The starting design is a helical minibinder of 94 residues that lays its second and third helices against the protein component of bacterial ribonuclease P. Helix 2 crosses the target's strands, the loop before it reaches a target lysine, and helix 3 rests along a target helix.

Target sequence: MIEYGFPRARRLHKQHEFQKIYRAGHREASRYLTIYACPAEGRRGKLGIVAGKRLGKAVKRNKIRRALKEIVRLNQHRILEKNDLIIIIKPPALDLPHHELAEQLFQLLRKSGAF

Starting binder sequence: MTFFEHIEASLDQIMREFRADPDFDSFDVMMHMAELADKLPPLITSAGKEEALHEFFGELLKVFFNPGLTPAQKREALRQIAQLMRQRRREVGD

Predicted starting complex, target first:
Amino acid sequence: MIEYGFPRARRLHKQHEFQKIYRAGHREASRYLTIYACPAEGRRGKLGIVAGKRLGKAVKRNKIRRALKEIVRLNQHRILEKNDLIIIIKPPALDLPHHELAEQLFQLLRKSGAF
Amino acid sequence: MTFFEHIEASLDQIMREFRADPDFDSFDVMMHMAELADKLPPLITSAGKEEALHEFFGELLKVFFNPGLTPAQKREALRQIAQLMRQRRREVGD
């Protein structure tokens, strides 16, 4: 069965979830994105996509959050099988076409060993 | 800048942005945390500094993930974090 949805249960939202990943996770960064990857221990991984207001207006923040969510959703069997993932968006990422945004994310995932 | 000076500057900026924006939230804090994490690794010269950074991040998340805090309570919590980091600076050295 192919999972096409991305349910709310698959999203990071609790303080302790973020704190664990920040403390114990593997961090990789570029000028476009920072990621943290941390083993999910006995469950499928969850996703957090961080877009602070310094990126710009809500329309722009939501657009890039949706793009990253879609990239992860279509590849979730590789990306979120065993790791929680936080993606933190940096301002230069707003200027990237979708395929370049995907490549930047995959580059960091490969460096982290989470791919 | 030194390790703790970067933490102080980051916290000052968080406090300024929180005062300026009633919708400032945990995602805004996490962007600041990521920026700090980009700068600090060469300055983490002891286990004490590493632990102080994790403590700083954890305390920030506690403030901005707690829906029960008023803006005034968040401002007071941020001041308490500032005091905590000044104490860690004295204990750990900069």

All structures and outcomes here are computed rather than measured, so real binding may differ. Each mutant is made from, and compared with, the best design so far, called the baseline.

## Mutant 1: E35->R

Problem: Would the E35->R mutant hold the target better or worse than the baseline?

Solution: Far worse, by prediction. On binder helix 2, E35 forms a salt bridge with target R54. Arginine puts a positive charge beside that residue instead, probably turning attraction into repulsion. Binder D28 also loses its bridge to target K53.

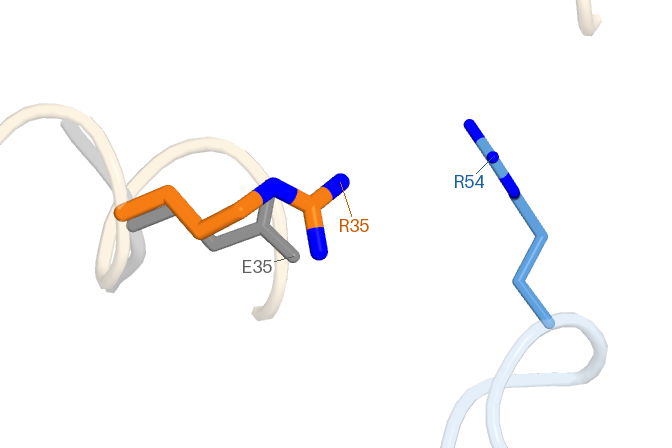
E35->R beside target R54, with the old side chain gray, the new one orange and target residues blue. These views use one predicted model apiece and draw its polar contacts as dashes; a bond that most other predictions lack is treated as absent in the text.

## Mutant 2: D25->L, E51->A, L61->F

Problem: Do D25->L, E51->A and L61->F give the target a stronger partner?

Solution: No, a much weaker one is predicted. The loop edit at 25 removes a salt bridge to target K53, which also loses binder D28's bridge. On helix 3, A51 gives up the bridge to target R23, while F61 adds target Y22 to its packing against F18 and Q19. The lost charge pairs may outweigh the gains, which include a bridge from binder D21 to target K53.

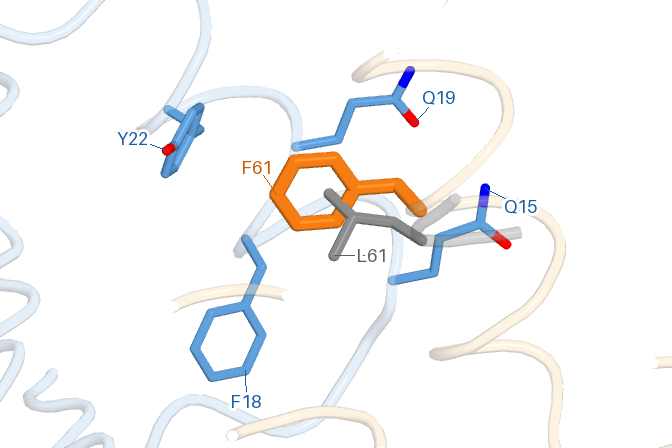
L61->F among target Q15, F18, Q19 and Y22.

## Mutant 3: F27->D

Problem: Does F27->D leave binding intact?

Solution: Yes, and predicted binding improves. Like phenylalanine, aspartate at this helix 2 position sits against target V50 and A51. It also hydrogen bonds to that alanine's backbone and forms a salt bridge with target R65, apparently satisfying polar groups the ring cannot. D27 joins the baseline.

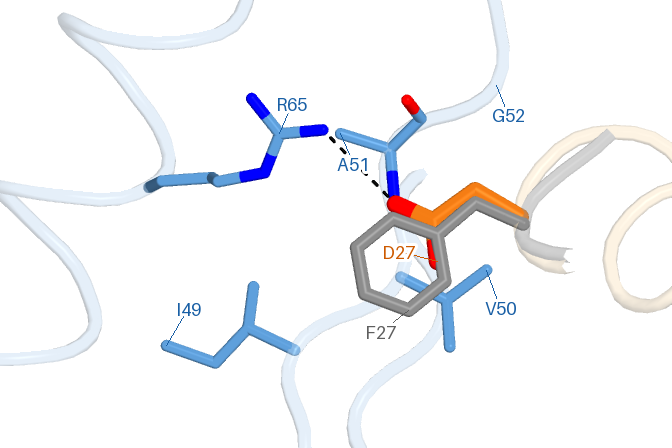
F27->D with target V50, A51 and R65.

## Mutant 4: D23->E, M31->S, P41->K

Problem: How does a mutant with D23->E, M31->S and P41->K fare against the baseline?

Solution: About equally, in the model. Binder E23 keeps the loop's backbone hydrogen bond to target K53 and now leans on that residue. On helix 2, S31 trades packing against target G52 and L55 for a hydrogen bond to the glycine's backbone, perhaps an even exchange. Neither proline nor lysine at binder position 41 finds a lasting partner.

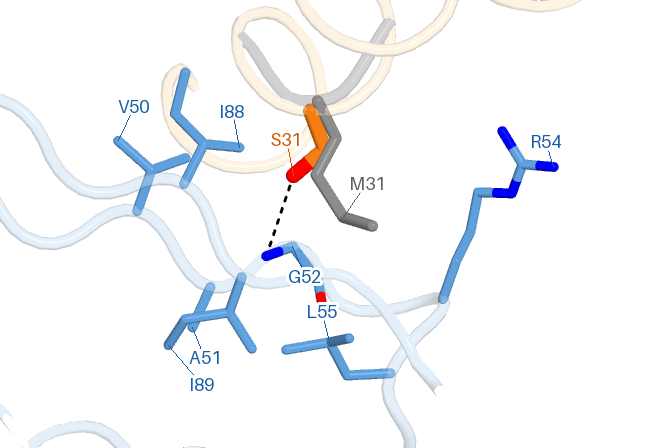
M31->S near target G52, R54 and L55.

## Mutant 5: E17->Y, D23->E, M31->F

Problem: Would a mutant with E17->Y, D23->E and M31->F bind the target more or less tightly than the baseline?

Solution: Neither; computed binding is about the same. On binder helix 1, Y17 rests against target R54, which glutamate only grazes. Binder F31 shifts its packing from target G52 and L55 to R54 and P91, and position 23 keeps its backbone bond. The rearranged contacts bring no net gain.

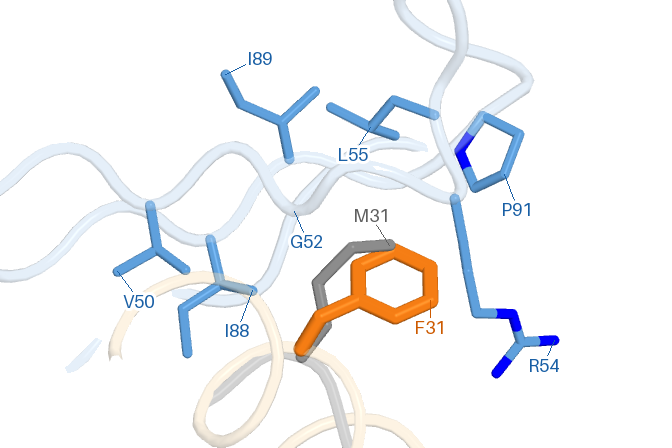
M31->F near target G52, R54, L55 and P91.

## Mutant 6: D23->T

Problem: Does D23->T make a stronger partner than the baseline?

Solution: No, an equivalent one is expected. This binder loop residue hydrogen bonds to target K53 through its own backbone, which threonine can do as readily as aspartate.

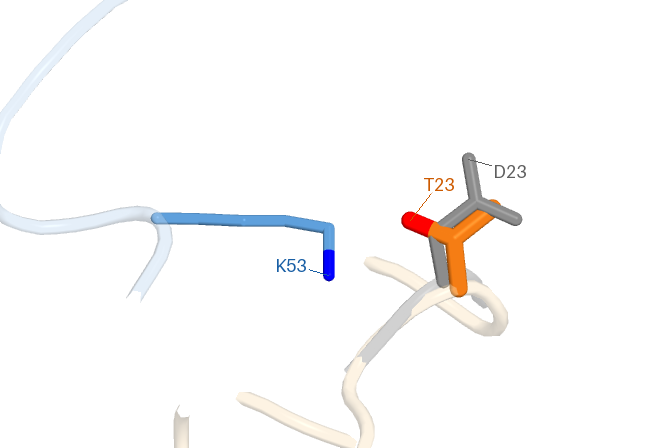
D23->T beside target K53.

## Mutant 7: D23->S

Problem: Does binding survive D23->S?

Solution: Yes, predicted binding is essentially untouched. Serine keeps the same backbone bond to target K53, again suggesting that the side chain's charge matters little here.

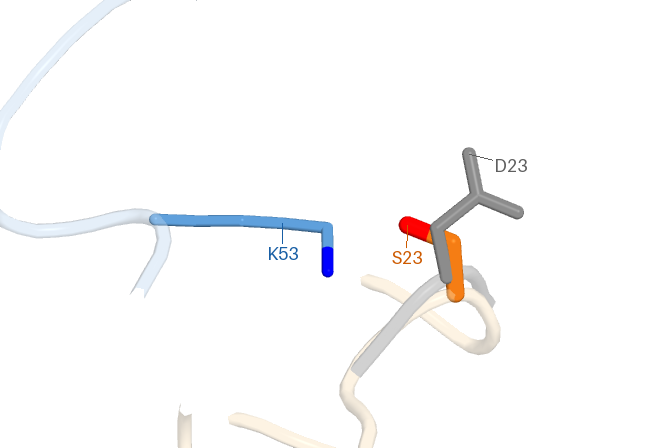
D23->S beside target K53.

## Mutant 8: H32->R

Problem: How does H32->R compare with the baseline?

Solution: It is modelled to fare about equally. Histidine on binder helix 2 only brushes target R54. Arginine lies against it but brings a like charge close, and the two effects may cancel. Unlike E35->R, this edit sacrifices no salt bridge.

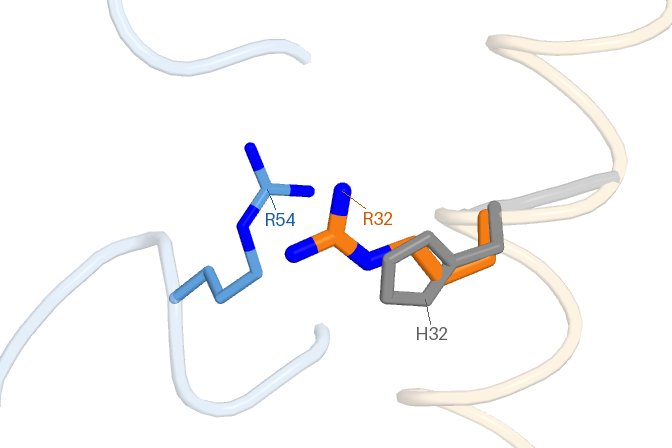
H32->R beside target R54.

## Mutant 9: E17->D, D25->Y, A34->V

Problem: Would a mutant with E17->D, D25->Y and A34->V bind better or worse?

Solution: Far worse, the model predicts. Binder Y25 gains hydrogen bonds to target R65 and the A51 backbone, but salt bridges to target K53 vanish from binder positions 25 and 28, although D21 forms one. Binder D17 loses a faint contact with target R54, and V34 touches target T34 as well as I88. Disturbed charge pairing is a plausible cause, but no edit is isolated.

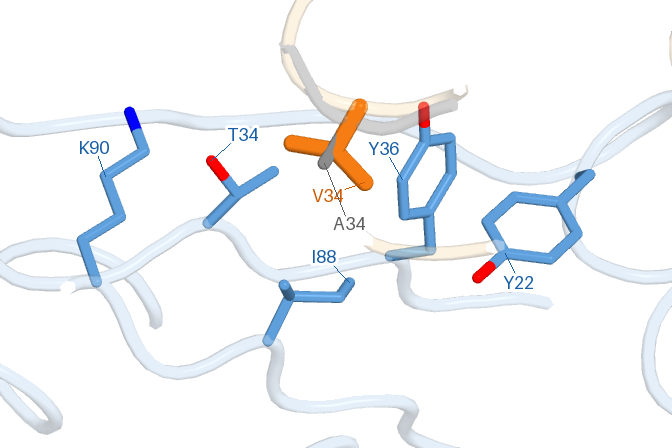
A34->V near target T34, Y36 and I88.

## Mutant 10: M33->I, E51->A, G58->K

Problem: Does the target gain a stronger partner from M33->I, E51->A and G58->K?

Solution: No, the computed partner is much weaker. Binder I33 still sits against target Y22, and K58 meets target Q19, which glycine hardly reaches. Binder A51 loses the salt bridge to target R23. That loss, shared with mutant 2, is a suspect, though adding lysine near a positively charged surface could also hurt.

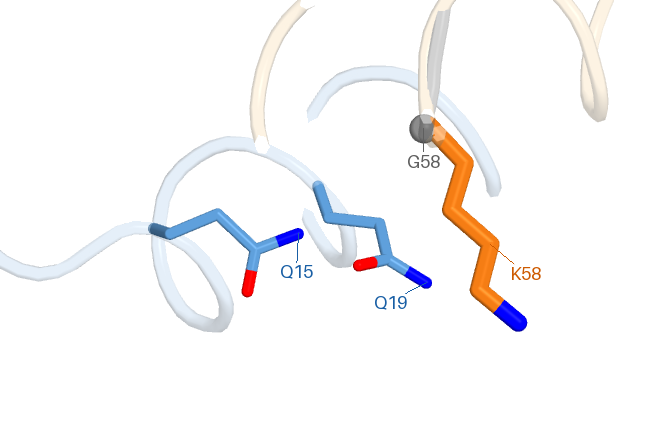
G58->K beside target Q15 and Q19.

## Mutant 11: D28->E, E51->D, F57->N

Problem: Do D28->E, E51->D and F57->N leave binding intact?

Solution: No, they impair predicted binding. Binder E28 keeps its hydrogen bond to the backbone of target K53, but both it and binder D25 lose their salt bridges to that lysine. The shorter D51 no longer holds target R23, and binder position 57 has no stable target contact either way. Both acids keep their charge, so reach may matter, although losing phenylalanine could also affect the binder's fold.

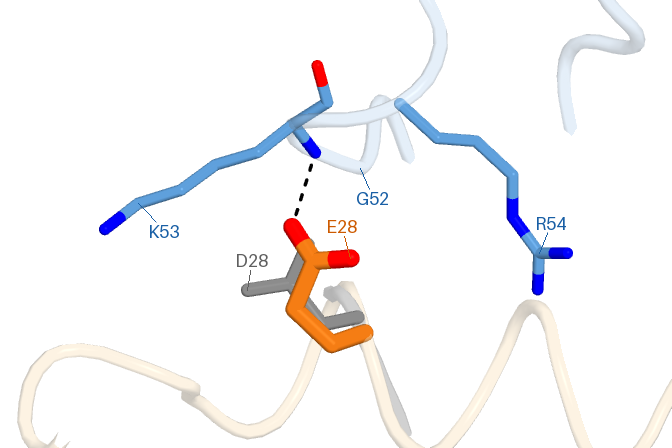
D28->E with target G52, K53 and R54.

## Mutant 12: M31->I, D38->W, H54->Y

Problem: How does the binder fare with M31->I, D38->W and H54->Y?

Solution: It fares far worse in the prediction. Binder D38 bridges to target R27 and K90, whereas tryptophan merely rests on the arginine. Binder I31 moves from target G52 and L55 to V50, while Y54 stays on target R23 and adds a backbone hydrogen bond to target Q19. Binder A34 and L61 lose packing too, so the cost may combine lost charge pairs with a poorer fit.

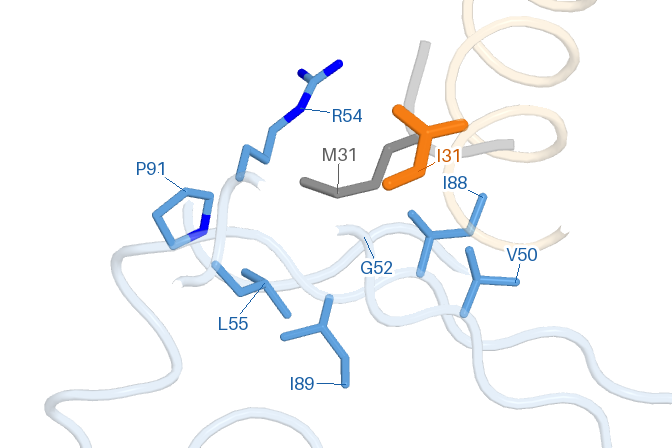
M31->I near target V50, G52 and L55.

## Mutant 13: D27->G, A37->L, P41->N

Problem: Would a mutant with D27->G, A37->L and P41->N hold the target better or worse?

Solution: It is expected to do far worse. Glycine gives up the bonds to target R65 and the A51 backbone, retains little packing and may loosen helix 2. Binder L37 reaches target Y36 as well as R27, while N41 makes no lasting contact. Given mutant 3, losing D27 is the likeliest explanation.

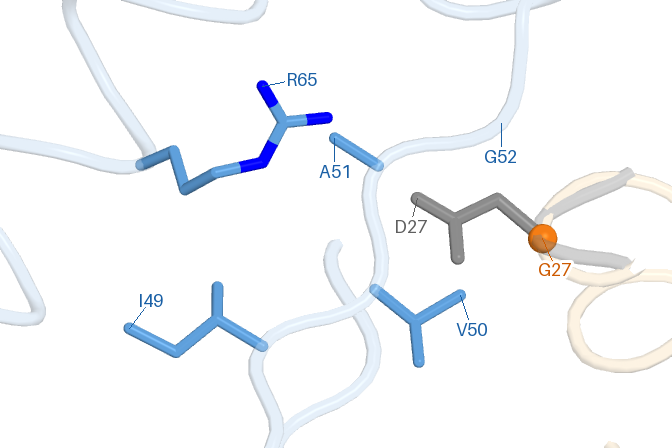
D27->G with target V50, A51, G52 and R65.

## Mutant 14: G58->A

Problem: Does G58->A offer the target a stronger partner?

Solution: No, an equivalent one, as modelled. The added methyl group on binder helix 3 firms up a glancing contact with target Q19, apparently too small a change to matter.

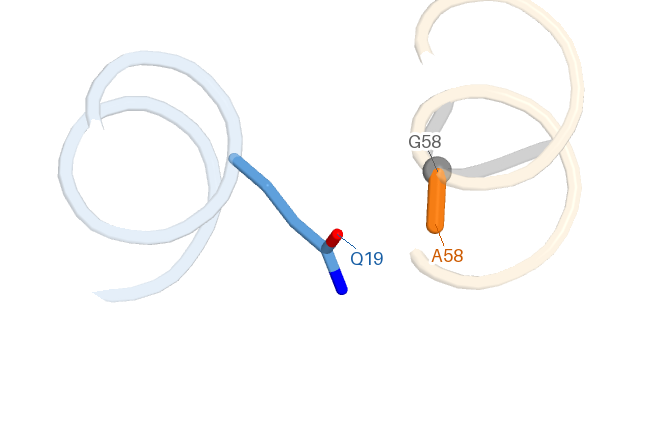
G58->A beside target Q19.

## Mutant 15: M31->W

Problem: Is binding preserved after M31->W?

Solution: No, predicted binding weakens. Tryptophan leaves methionine's place on target G52 and L55 for R54. Binder E35 loses its bridge to that arginine, though E17 gains one, and binder L61 parts from target Y22. Mutants containing serine or phenylalanine here hold level, so the trouble may be the larger ring disturbing its neighbors.

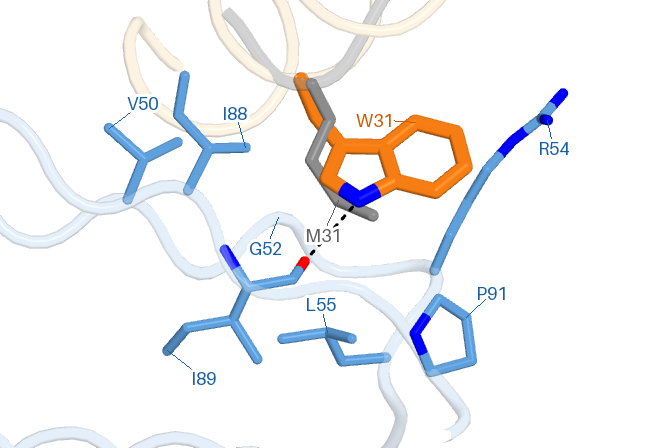
M31->W near target G52, R54 and L55.

## Mutant 16: M30->Q, H32->L, P41->E

Problem: How do M30->Q, H32->L and P41->E fare against the baseline?

Solution: They fare better, by prediction. Binder Q30 keeps methionine's packing against target F18, Y22 and V50 and adds a hydrogen bond to the tyrosine. Further along helix 2, L32 settles against target R54, and E41 forms a salt bridge with target R27, which proline, lysine and asparagine do not. Binder D21 also bridges to target K53. Any of these gains could contribute, and all three edits enter the baseline.

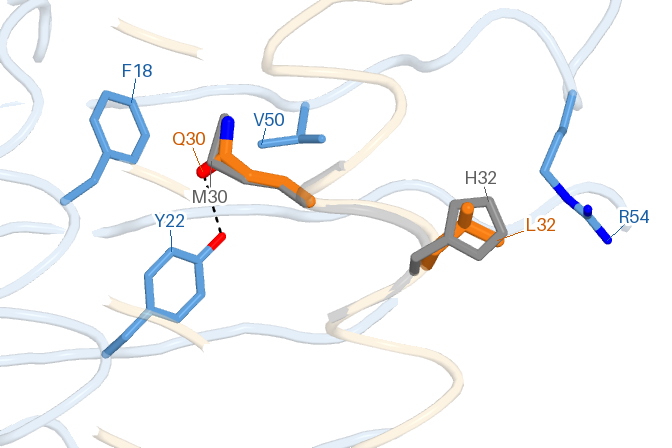
M30->Q and H32->L with target F18, Y22, V50 and R54.

## Mutant 17: E55->R

Problem: Would the E55->R mutant bind better or worse than the baseline?

Solution: Neither; the prediction is about the same. Both side chains at this helix 3 position only skim target R23, probably too loosely for the charge reversal to count.

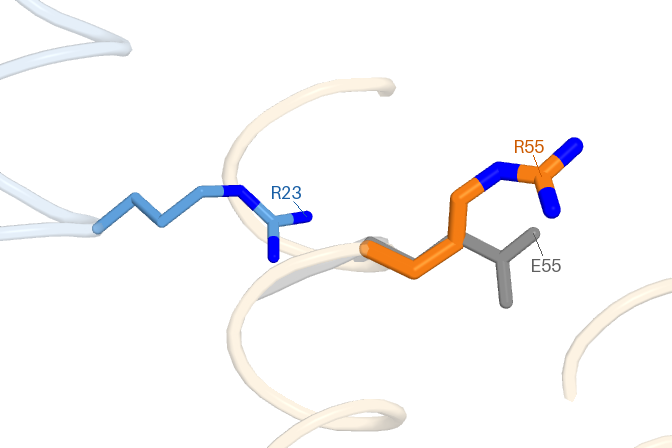
E55->R near target R23.

## What this target wants

The best design is mutant 16, carrying F27->D, M30->Q, H32->L and P41->E. It is predicted to bind far better than the start, with a confidently modelled interface.

Final binder sequence: MTFFEHIEASLDQIMREFRADPDFDSDDVQMLMAELADKLEPLITSAGKEEALHEFFGELLKVFFNPGLTPAQKREALRQIAQLMRQRRREVGD

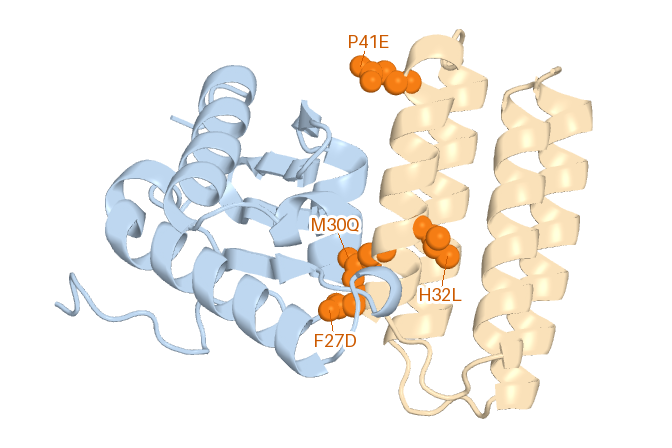
The final complex, with the target pale blue, the binder pale orange and side chains that differ from the start as orange spheres.

The predictions favor a binder whose acids meet the target's arginines and lysines. The clearest cases, each tested alone, are binder D27 with target R65 and binder E35 with target R54. Combined edits also support binder D25 and D28 at target K53, D38 at target R27 and K90, E41 at target R27, and E51 at target R23.

Between these charges, binder Q30, M33, L61 and F65 cover the patch around target F18 and Y22, with glutamine supplying both packing and a hydrogen bond. Binder A34 sits on target I88, and the medium-sized, nonpolar M31 and L32 lie against target R54. Binder positions 23 and 55 tolerate the substitutions tried, and 58 accepts alanine.

The predictions disfavor arginine at binder position 35 and tryptophan at 31. They also caution against removing or resizing an acid that forms a salt bridge: every mutant that does so is predicted to bind worse, even when it gains packing.